Researcher: The target is a putative pre-16S rRNA nuclease from Acidobacteriota: MARILAVDFGEKRIGLATSDASGTLATPRRTVVRKDDGDAAERLRRFCEEEEVELVIFGIPRSPEGAESPFAARIRSFAGKFAAAAGLPVVFHEETLTSDEAARRTGARRGASLDPVAAAVLLEDFLAHRAEAGKARG

The starting binder is a nanobody, numbered sequentially rather than by an antibody scheme: QVQLQESGGGLVQAGGSLRLSCAASGSDFSYEMEGWYRQAPGKEREFVAAIYIDGFIIYADSVKGRFTISRDNAKNTVYLQMNSLKPEDTAVYYCAVASATPTVSIYWGQGTQVTVSS

Structure prediction before any mutation:
């Protein structure tokens, strides 16, 4: 099992959540205020090193028309810069909800702490989706 | 479960080319990501290139335009074509695959040495 970091990317703020070592529980961690992509990627790299992260997932919004949105492309661009800085595997997961919408739905009206909760929702969805697929295969 | 075997490393002069291969064996499932990483002595592992199940490709800036990642689904093999090699490309190259089903798993190869002489 890999320790997973979930990244809820935003142009101004980036929410972080991690799994436990077994890859089953998601814990909100912190917000990174994005100054620029290089700075943010380096700060995420340091976080991954400190927390011994082995896999990073980035949430990507689902496109209603199948074409990738400009924001999804922006997320992929940042993920590439992060991957270059961190040397860690990166995977993308289509969100069932946007990061902002998920934060509002969870009642996370406590200011700047909303971003880590959105990242935890992303990670929980990722883990649940994989667990169901595993059961179906046997 | 999944076993990865890299090949194609070796000694080459600066400006030369090598093609690395990573053959996967084991469970029959699609990989979310297949990638190449490298580690030079005394340095941390760094990302080189990745190809995703949907065909999206990412390169590190240091190799963009010189390296090309590709995959052959029939052979369950991913390739790294390395052109215009520089001494700074000297490292052990590892392939890695990420599978999200049935469980989240990361598999690493044993590595293949690439040495670029001036």
């Amino acid at each position: 099992m890999a320790r997973i970091l979930a990244v809820d990317f935003g142009e101004k703020r980036i929410g972080l959540a991690t799994s436990d070592a077994s890859g089953t529980l998601a814990t909100p961690r912190r917000t990174v205020v994005r100054k620029d992509d290089g700075d943010a990627a380096e700060r995420l790299r340091r976080f991954c090193e400190e927390e011994e992260v082995e896999l990073v997932i980035f949430g990507i919004p689902r496109s209603p028309e199948g074409a990738e949105s400009p924001f999804a492309a922006r997320i992929r661009s940042f993920a590439g810069k992060f991957a270059a800085a961190a040397g860690l595997p990166v995977v993308f997961h289509e969100e069932t909800l946007t990061s902002d919408e998920a934060a509002r739905r969870t009642g996370a009206r406590r200011g700047a702490s909303l971003d880590p909760v959105a990242a935890a929702v992303l990670l929980e969805d990722f883990l649940a989706h994989r667990a169901e697929a595993g059961k179906a295969r046997g | 479960q999944v076993q990865l075997q890299e090949s194609g490393g070796g000694l080459v002069q600066a400006g030369g080319s090598l093609r690395l291969s990573c053959a996967a064996s084991g469970s029959d499932f699609s990989y979310e990501m297949e990638g190449w990483y490298r580690q030079a002595p005394g340095k941390e592992r760094e990302f080189v290139a990745a190809i995703y199940i949907d065909g999206f490709i990412i390169y590190a800036d240091s190799v963009k335009g010189r390296f090309t990642i590709s995959r052959d689904n029939a052979k369950n093999t991913v390739y790294l074509q390395m052109n215009s090699l520089k001494p700074e490309d000297t490292a052990v190259y590892y392939c890695a695959v990420a599978s999200a089903t049935p469980t989240v798993s990361i598999y690493w190869g044993q590595g293949t040495q690439v040495t670029v002489s001036s």

Where does it sit?

Modeller: It covers the target's strand residues I4, L55 and V90 to F92, the loop from G87 to P89, and helical surfaces around R76 and R130. All three CDRs take part, along with the framework. Every structure and outcome here is computed, with no measurement behind it.

Researcher: What does D54→S do in CDR2?

Modeller: It makes no appreciable difference to the prediction. D54 forms a salt bridge with the target's R76, while serine finds no lasting partner, so that bridge seems dispensable. The starting design remains the running best.

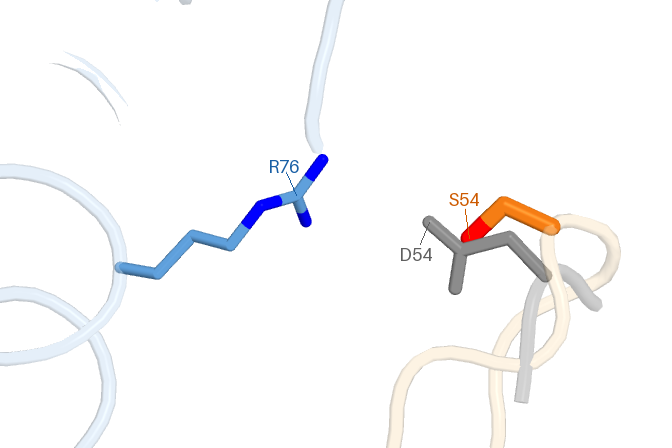
D54→S beside target R76, with the old side chain gray, the new one orange and target residues blue. Each close-up shows one of several predicted models, with close polar atoms joined by dashes; only those that persist from model to model count as bonds in the text.

Researcher: And E32→K/Y52→L/F56→I?

Modeller: That mutant is predicted to destabilize the complex severely, and no reliable binding arrangement emerges. Originally, E32 pairs with target R130, Y52 lies against V90 and F92 and hydrogen-bonds to V90's backbone, and F56 rests on R76. Charge repulsion or the missing aromatic rings could be responsible, but the swaps can't be separated.

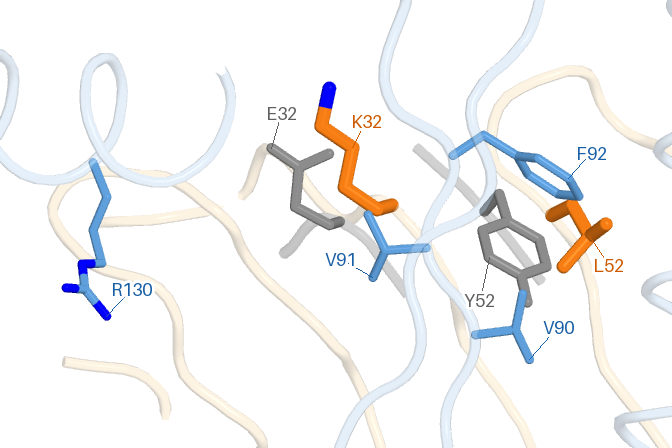
Y52→L and E32→K with target V90, V91, F92 and R130.

Researcher: What about E32→L alone, in CDR1?

Modeller: It comes out ahead in the prediction and becomes the running best. Leucine gives up the R130 salt bridge and settles against target F126, suggesting that nonpolar contact is worth more here than an exposed charge pair. The binder's V104 also gains contact with M1 and a backbone hydrogen bond to A2, while its T101 leaves A133.

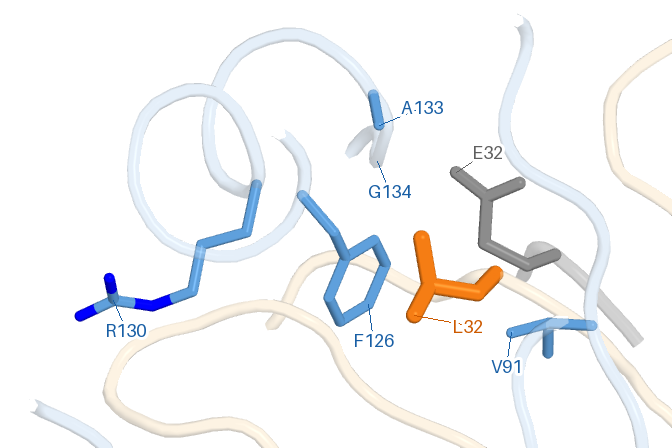
E32→L near target V91, F126 and R130.

Researcher: Suppose we add F29→Y/Y31→V/M33→Y.

Modeller: That is computed to be strongly unfavorable. Position 29 still only grazes the target's tail, V31 gains a backbone hydrogen bond to K135, and Y33 extends methionine's P89 contact to V91. However, framework R45 loses its bond to target G87, and W108 comes off P89. A bulkier CDR1 may displace the framework, though no single swap can be blamed.

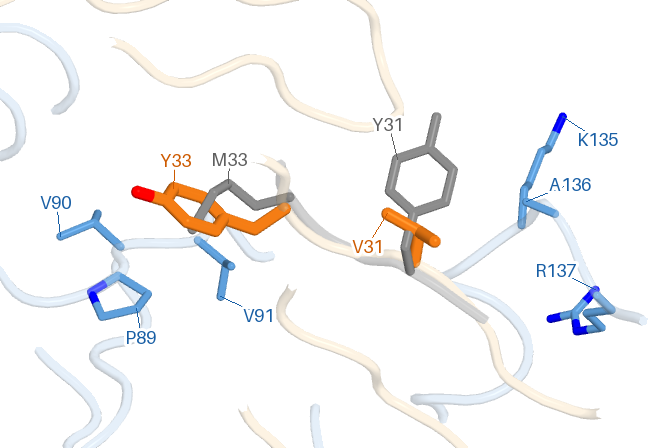
M33→Y and Y31→V with target P89 to V91 and K135 to R137.

Researcher: How does I106→V fare in CDR3?

Modeller: It is predicted to stabilize the complex, so the running best now carries L32 and V106. Both isoleucine and valine touch target L55 and P89, and the binder's I53 picks up R137. The smaller side chain may fit more easily, but the contacts don't clearly explain the gain.

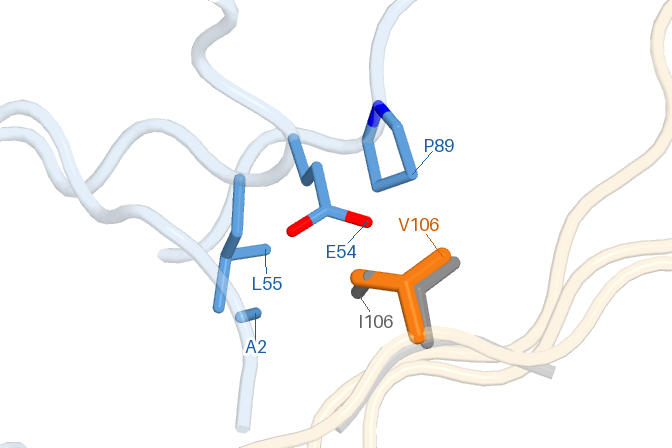
I106→V among target A2, E54, L55 and P89.

Researcher: What happens with M33→E/I53→R/A100→Y?

Modeller: It falls far behind in the prediction, with no trustworthy placement of the binder. In the running best, M33 touches target P89, I53 touches A136 and R137, and A100 lies against R130. Putting a carboxylate on proline or an arginine beside R137 could be costly, as could the added bulk of tyrosine. The cause remains open.

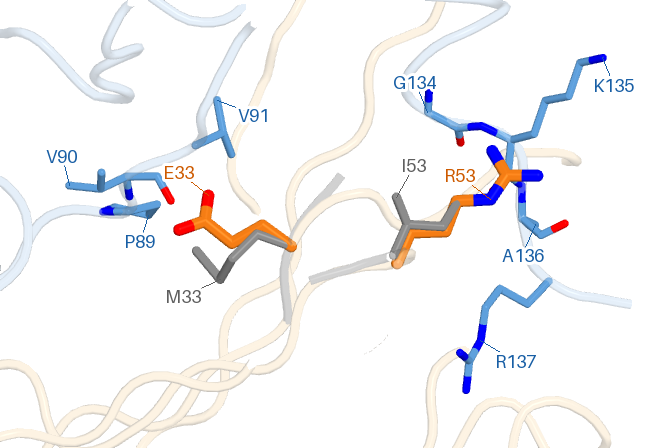
M33→E and I53→R, laid onto the earlier design's pose, with target P89 to V91 and G134 to R137.

Researcher: And V104→L in CDR3?

Modeller: It is computed to be unfavorable. Leucine keeps valine's backbone bond to target A2 and its contacts with I4, F126 and R130, and also reaches M1 and L55. Touching more residues is therefore no guarantee. Leucine branches farther from the backbone, and that shape may suit this patch less well.

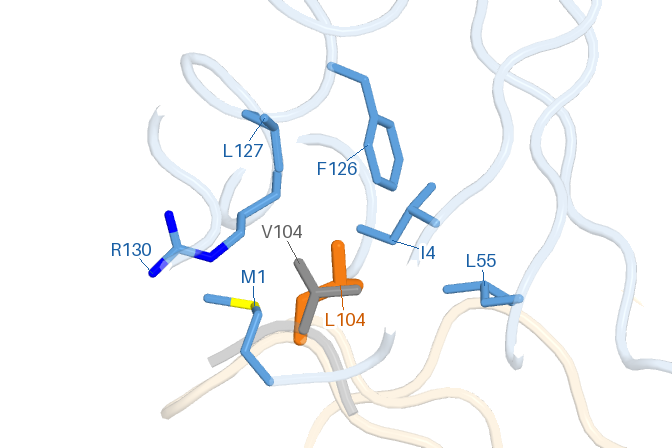
V104→L among target M1, I4, L55, F126 and R130.

Researcher: What does I58→M/A98→V/T103→S give?

Modeller: This mutant comes out ahead in the prediction, and all three swaps join the running best. In CDR2, position 58 shifts from target F92 to G80. In CDR3, V98 sits against L55 and V91, which alanine only brushes, and S103 keeps threonine's contact with M1. The binder's I53 loses R137, and A100 loses a backbone hydrogen bond with R130. Better filling of the nonpolar strand surface is plausible, but the credit is shared.

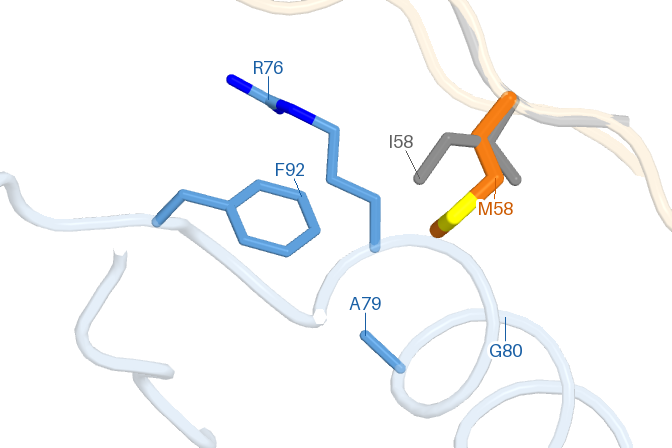
I58→M near target R76, A79, G80 and F92.

Researcher: How about V106→Y?

Modeller: It is predicted to destabilize the complex. Tyrosine trades valine's contacts with target L55 and P89 for A2 and E54, hydrogen-bonding to the latter. The binder also loses V104's backbone bond to A2 and Y52's contact with V91. The ring seems too large for valine's place, and its new bond apparently doesn't compensate.

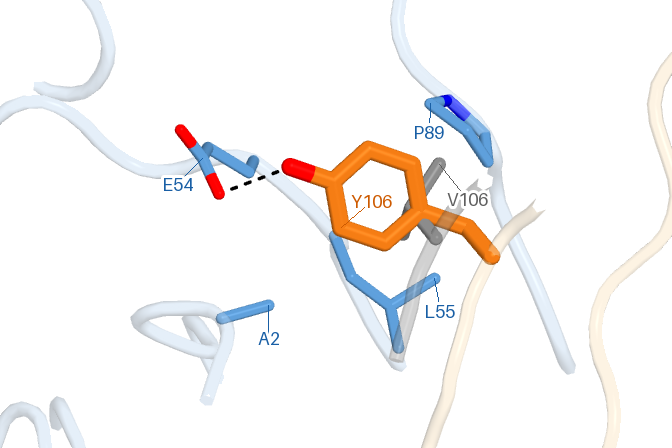
V106→Y with target A2, E54, L55 and P89.

Researcher: And Y52→Q/A100→R/V106→I?

Modeller: The prediction is about level, so the running best stands. Q52 keeps the hydrogen bond to target V90 and adds one to F92's backbone, but no longer lies against V90 and V91. Position 100 moves from R130 to bond with the backbone of F126 and H129. I106 retains L55 and P89 and reaches A2 and E54, while framework Y37 loses its bond to L88. Gains and losses may cancel.

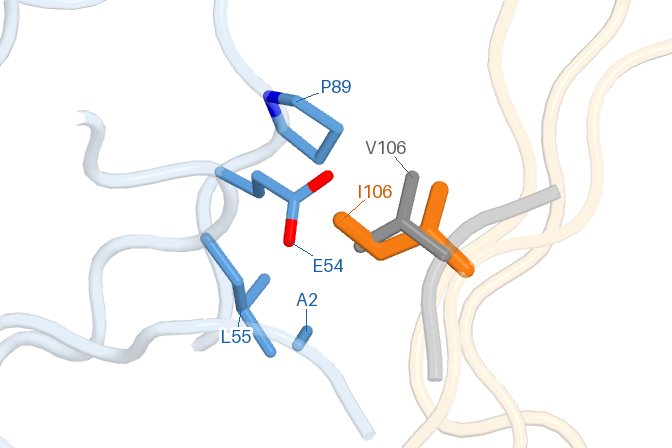
V106→I beside target A2, E54, L55 and P89.

Researcher: Does F29→L matter in CDR1?

Modeller: It is computed to be neutral and isn't kept. Neither side chain has a steady hold on the target, which probably explains it. The binder's T101 gains contact with A131, to no evident benefit.

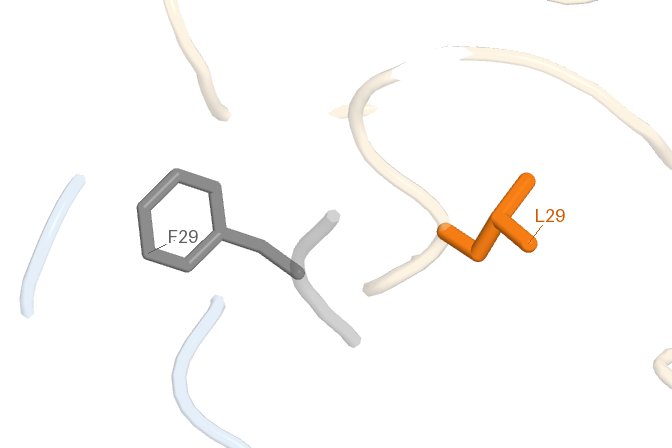
F29→L, with the old binder laid onto the new pose and no target residue near enough to draw.

Researcher: What about Y52→K/T101→S/S105→P?

Modeller: That is predicted to be heavily destabilizing, and the binder has no convincing position. Y52 normally covers target V90 to F92, whereas T101 only skims R130 and G134, and S105 skims M1 and A2. Lysine may be ill suited to the nonpolar strand, or proline may distort the backbone next to V104. Neither is tested alone.

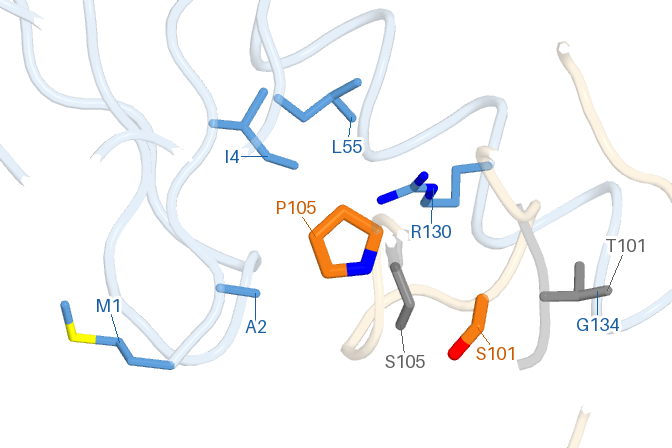
S105→P and T101→S near target M1, A2, R130 and G134.

Researcher: And Y52→Q/T101→F/S105→G?

Modeller: It roughly ties in the prediction, leaving the running best in place. Glutamine again bonds to the backbone of target V90 and F92, while Y37 again loses its L88 bond. F101 finds no steady partner, and G105 only grazes A2. Position 52 can evidently do without a ring in this setting, perhaps because an amide can pair with the strand's edge.

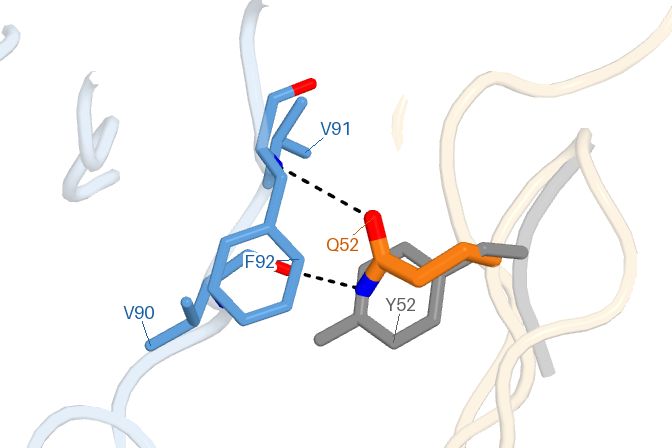
Y52→Q beside target V90, V91 and F92.

Researcher: How does V104→I compare?

Modeller: It is computed to make little difference, so valine stays. Isoleucine preserves the backbone bond to target A2 and the contacts with I4, F126 and R130. Unlike leucine, it shares valine's branch at the beta carbon, which suggests that shape matters more here than size.

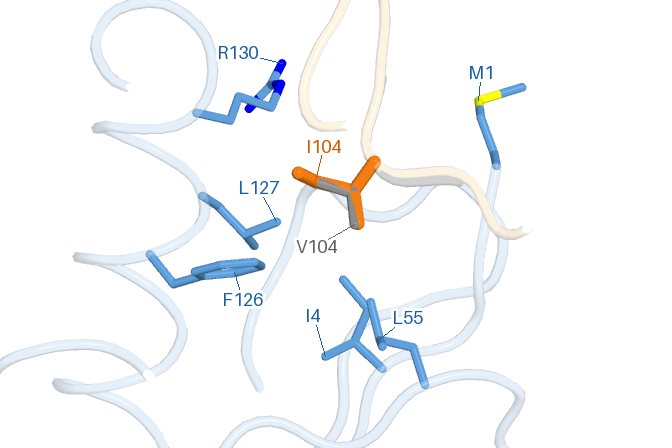
V104→I among target I4, F126 and R130.

Researcher: What comes of M58→L/A100→F/S105→R?

Modeller: The predicted result is essentially unchanged, and the swaps aren't kept. L58 touches target G80 as methionine does. F100 spreads from R130 to F126, H129 and A133, while R105, like serine, hardly reaches M1 and A2. The binder's V106 loses L55, which may offset the broader helix contact.

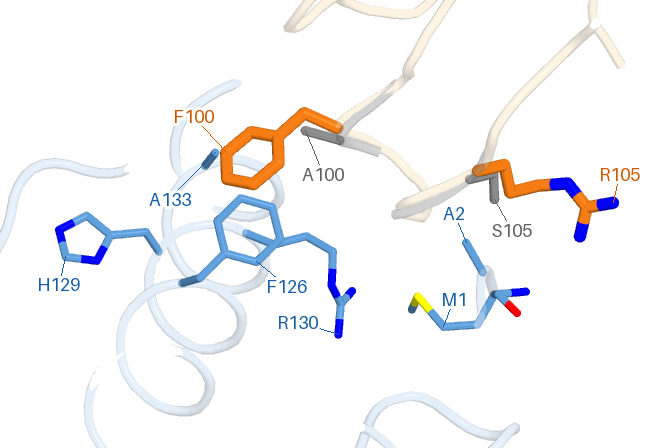
A100→F and S105→R near target M1, A2, F126, H129, R130 and A133.

Researcher: And F29→H?

Modeller: It is neither ahead nor behind in the prediction, and isn't adopted. Histidine, like phenylalanine, makes no lasting target contact, although the binder's T101 now touches G134. Position 29 appears to lie outside the working interface.

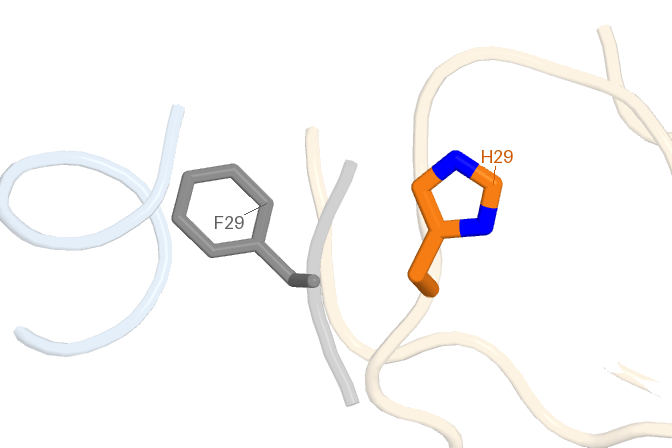
F29→H, with the old binder laid onto the new pose and no target residue within drawing range.

Researcher: Which design is best overall?

Modeller: The one carrying E32→L/I58→M/A98→V/T103→S/I106→V. It comes out far ahead of the start in the prediction, with a confidently modelled interface: QVQLQESGGGLVQAGGSLRLSCAASGSDFSYLMEGWYRQAPGKEREFVAAIYIDGFIMYADSVKGRFTISRDNAKNTVYLQMNSLKPEDTAVYYCAVVSATPSVSVYWGQGTQVTVSS

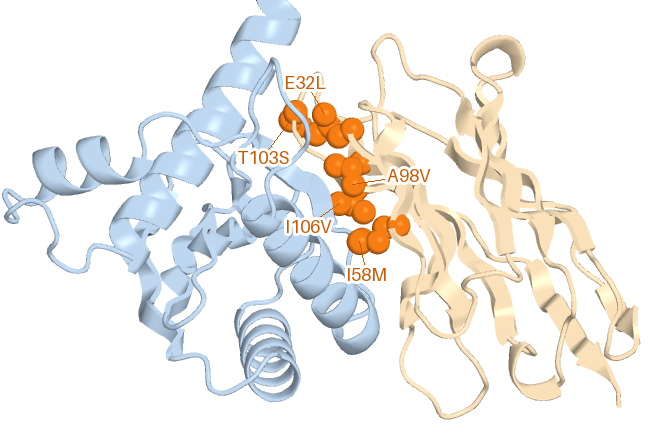
The whole final complex, with the target pale blue, the binder pale orange and side chains that differ from the start as orange spheres.

Researcher: So what does this target want from a binder?

Modeller: The predictions favor well-fitted nonpolar side chains on its strands and on F126. That means leucine at binder position 32, valine or isoleucine at 104, and valine at 106 against L55 and P89. V98 and M58 belong to the favored combination, though their individual worth is unknown, and M33 rests on P89 and V91.

Hydrogen bonds to the target's backbone frame those contacts, from binder Y37 to L88, R45 to G87, Y52 to V90 and V104 to A2. Glutamine at 52 is tolerated in the combinations tried, while position 29 and the D54 salt bridge seem to matter little.

The predictions argue against leucine at 104 and tyrosine at 106. They also suggest caution with charges at 32, 33, 52 or 53, tyrosine at 33 and proline at 105, although evidence against those new residues comes only from combined swaps.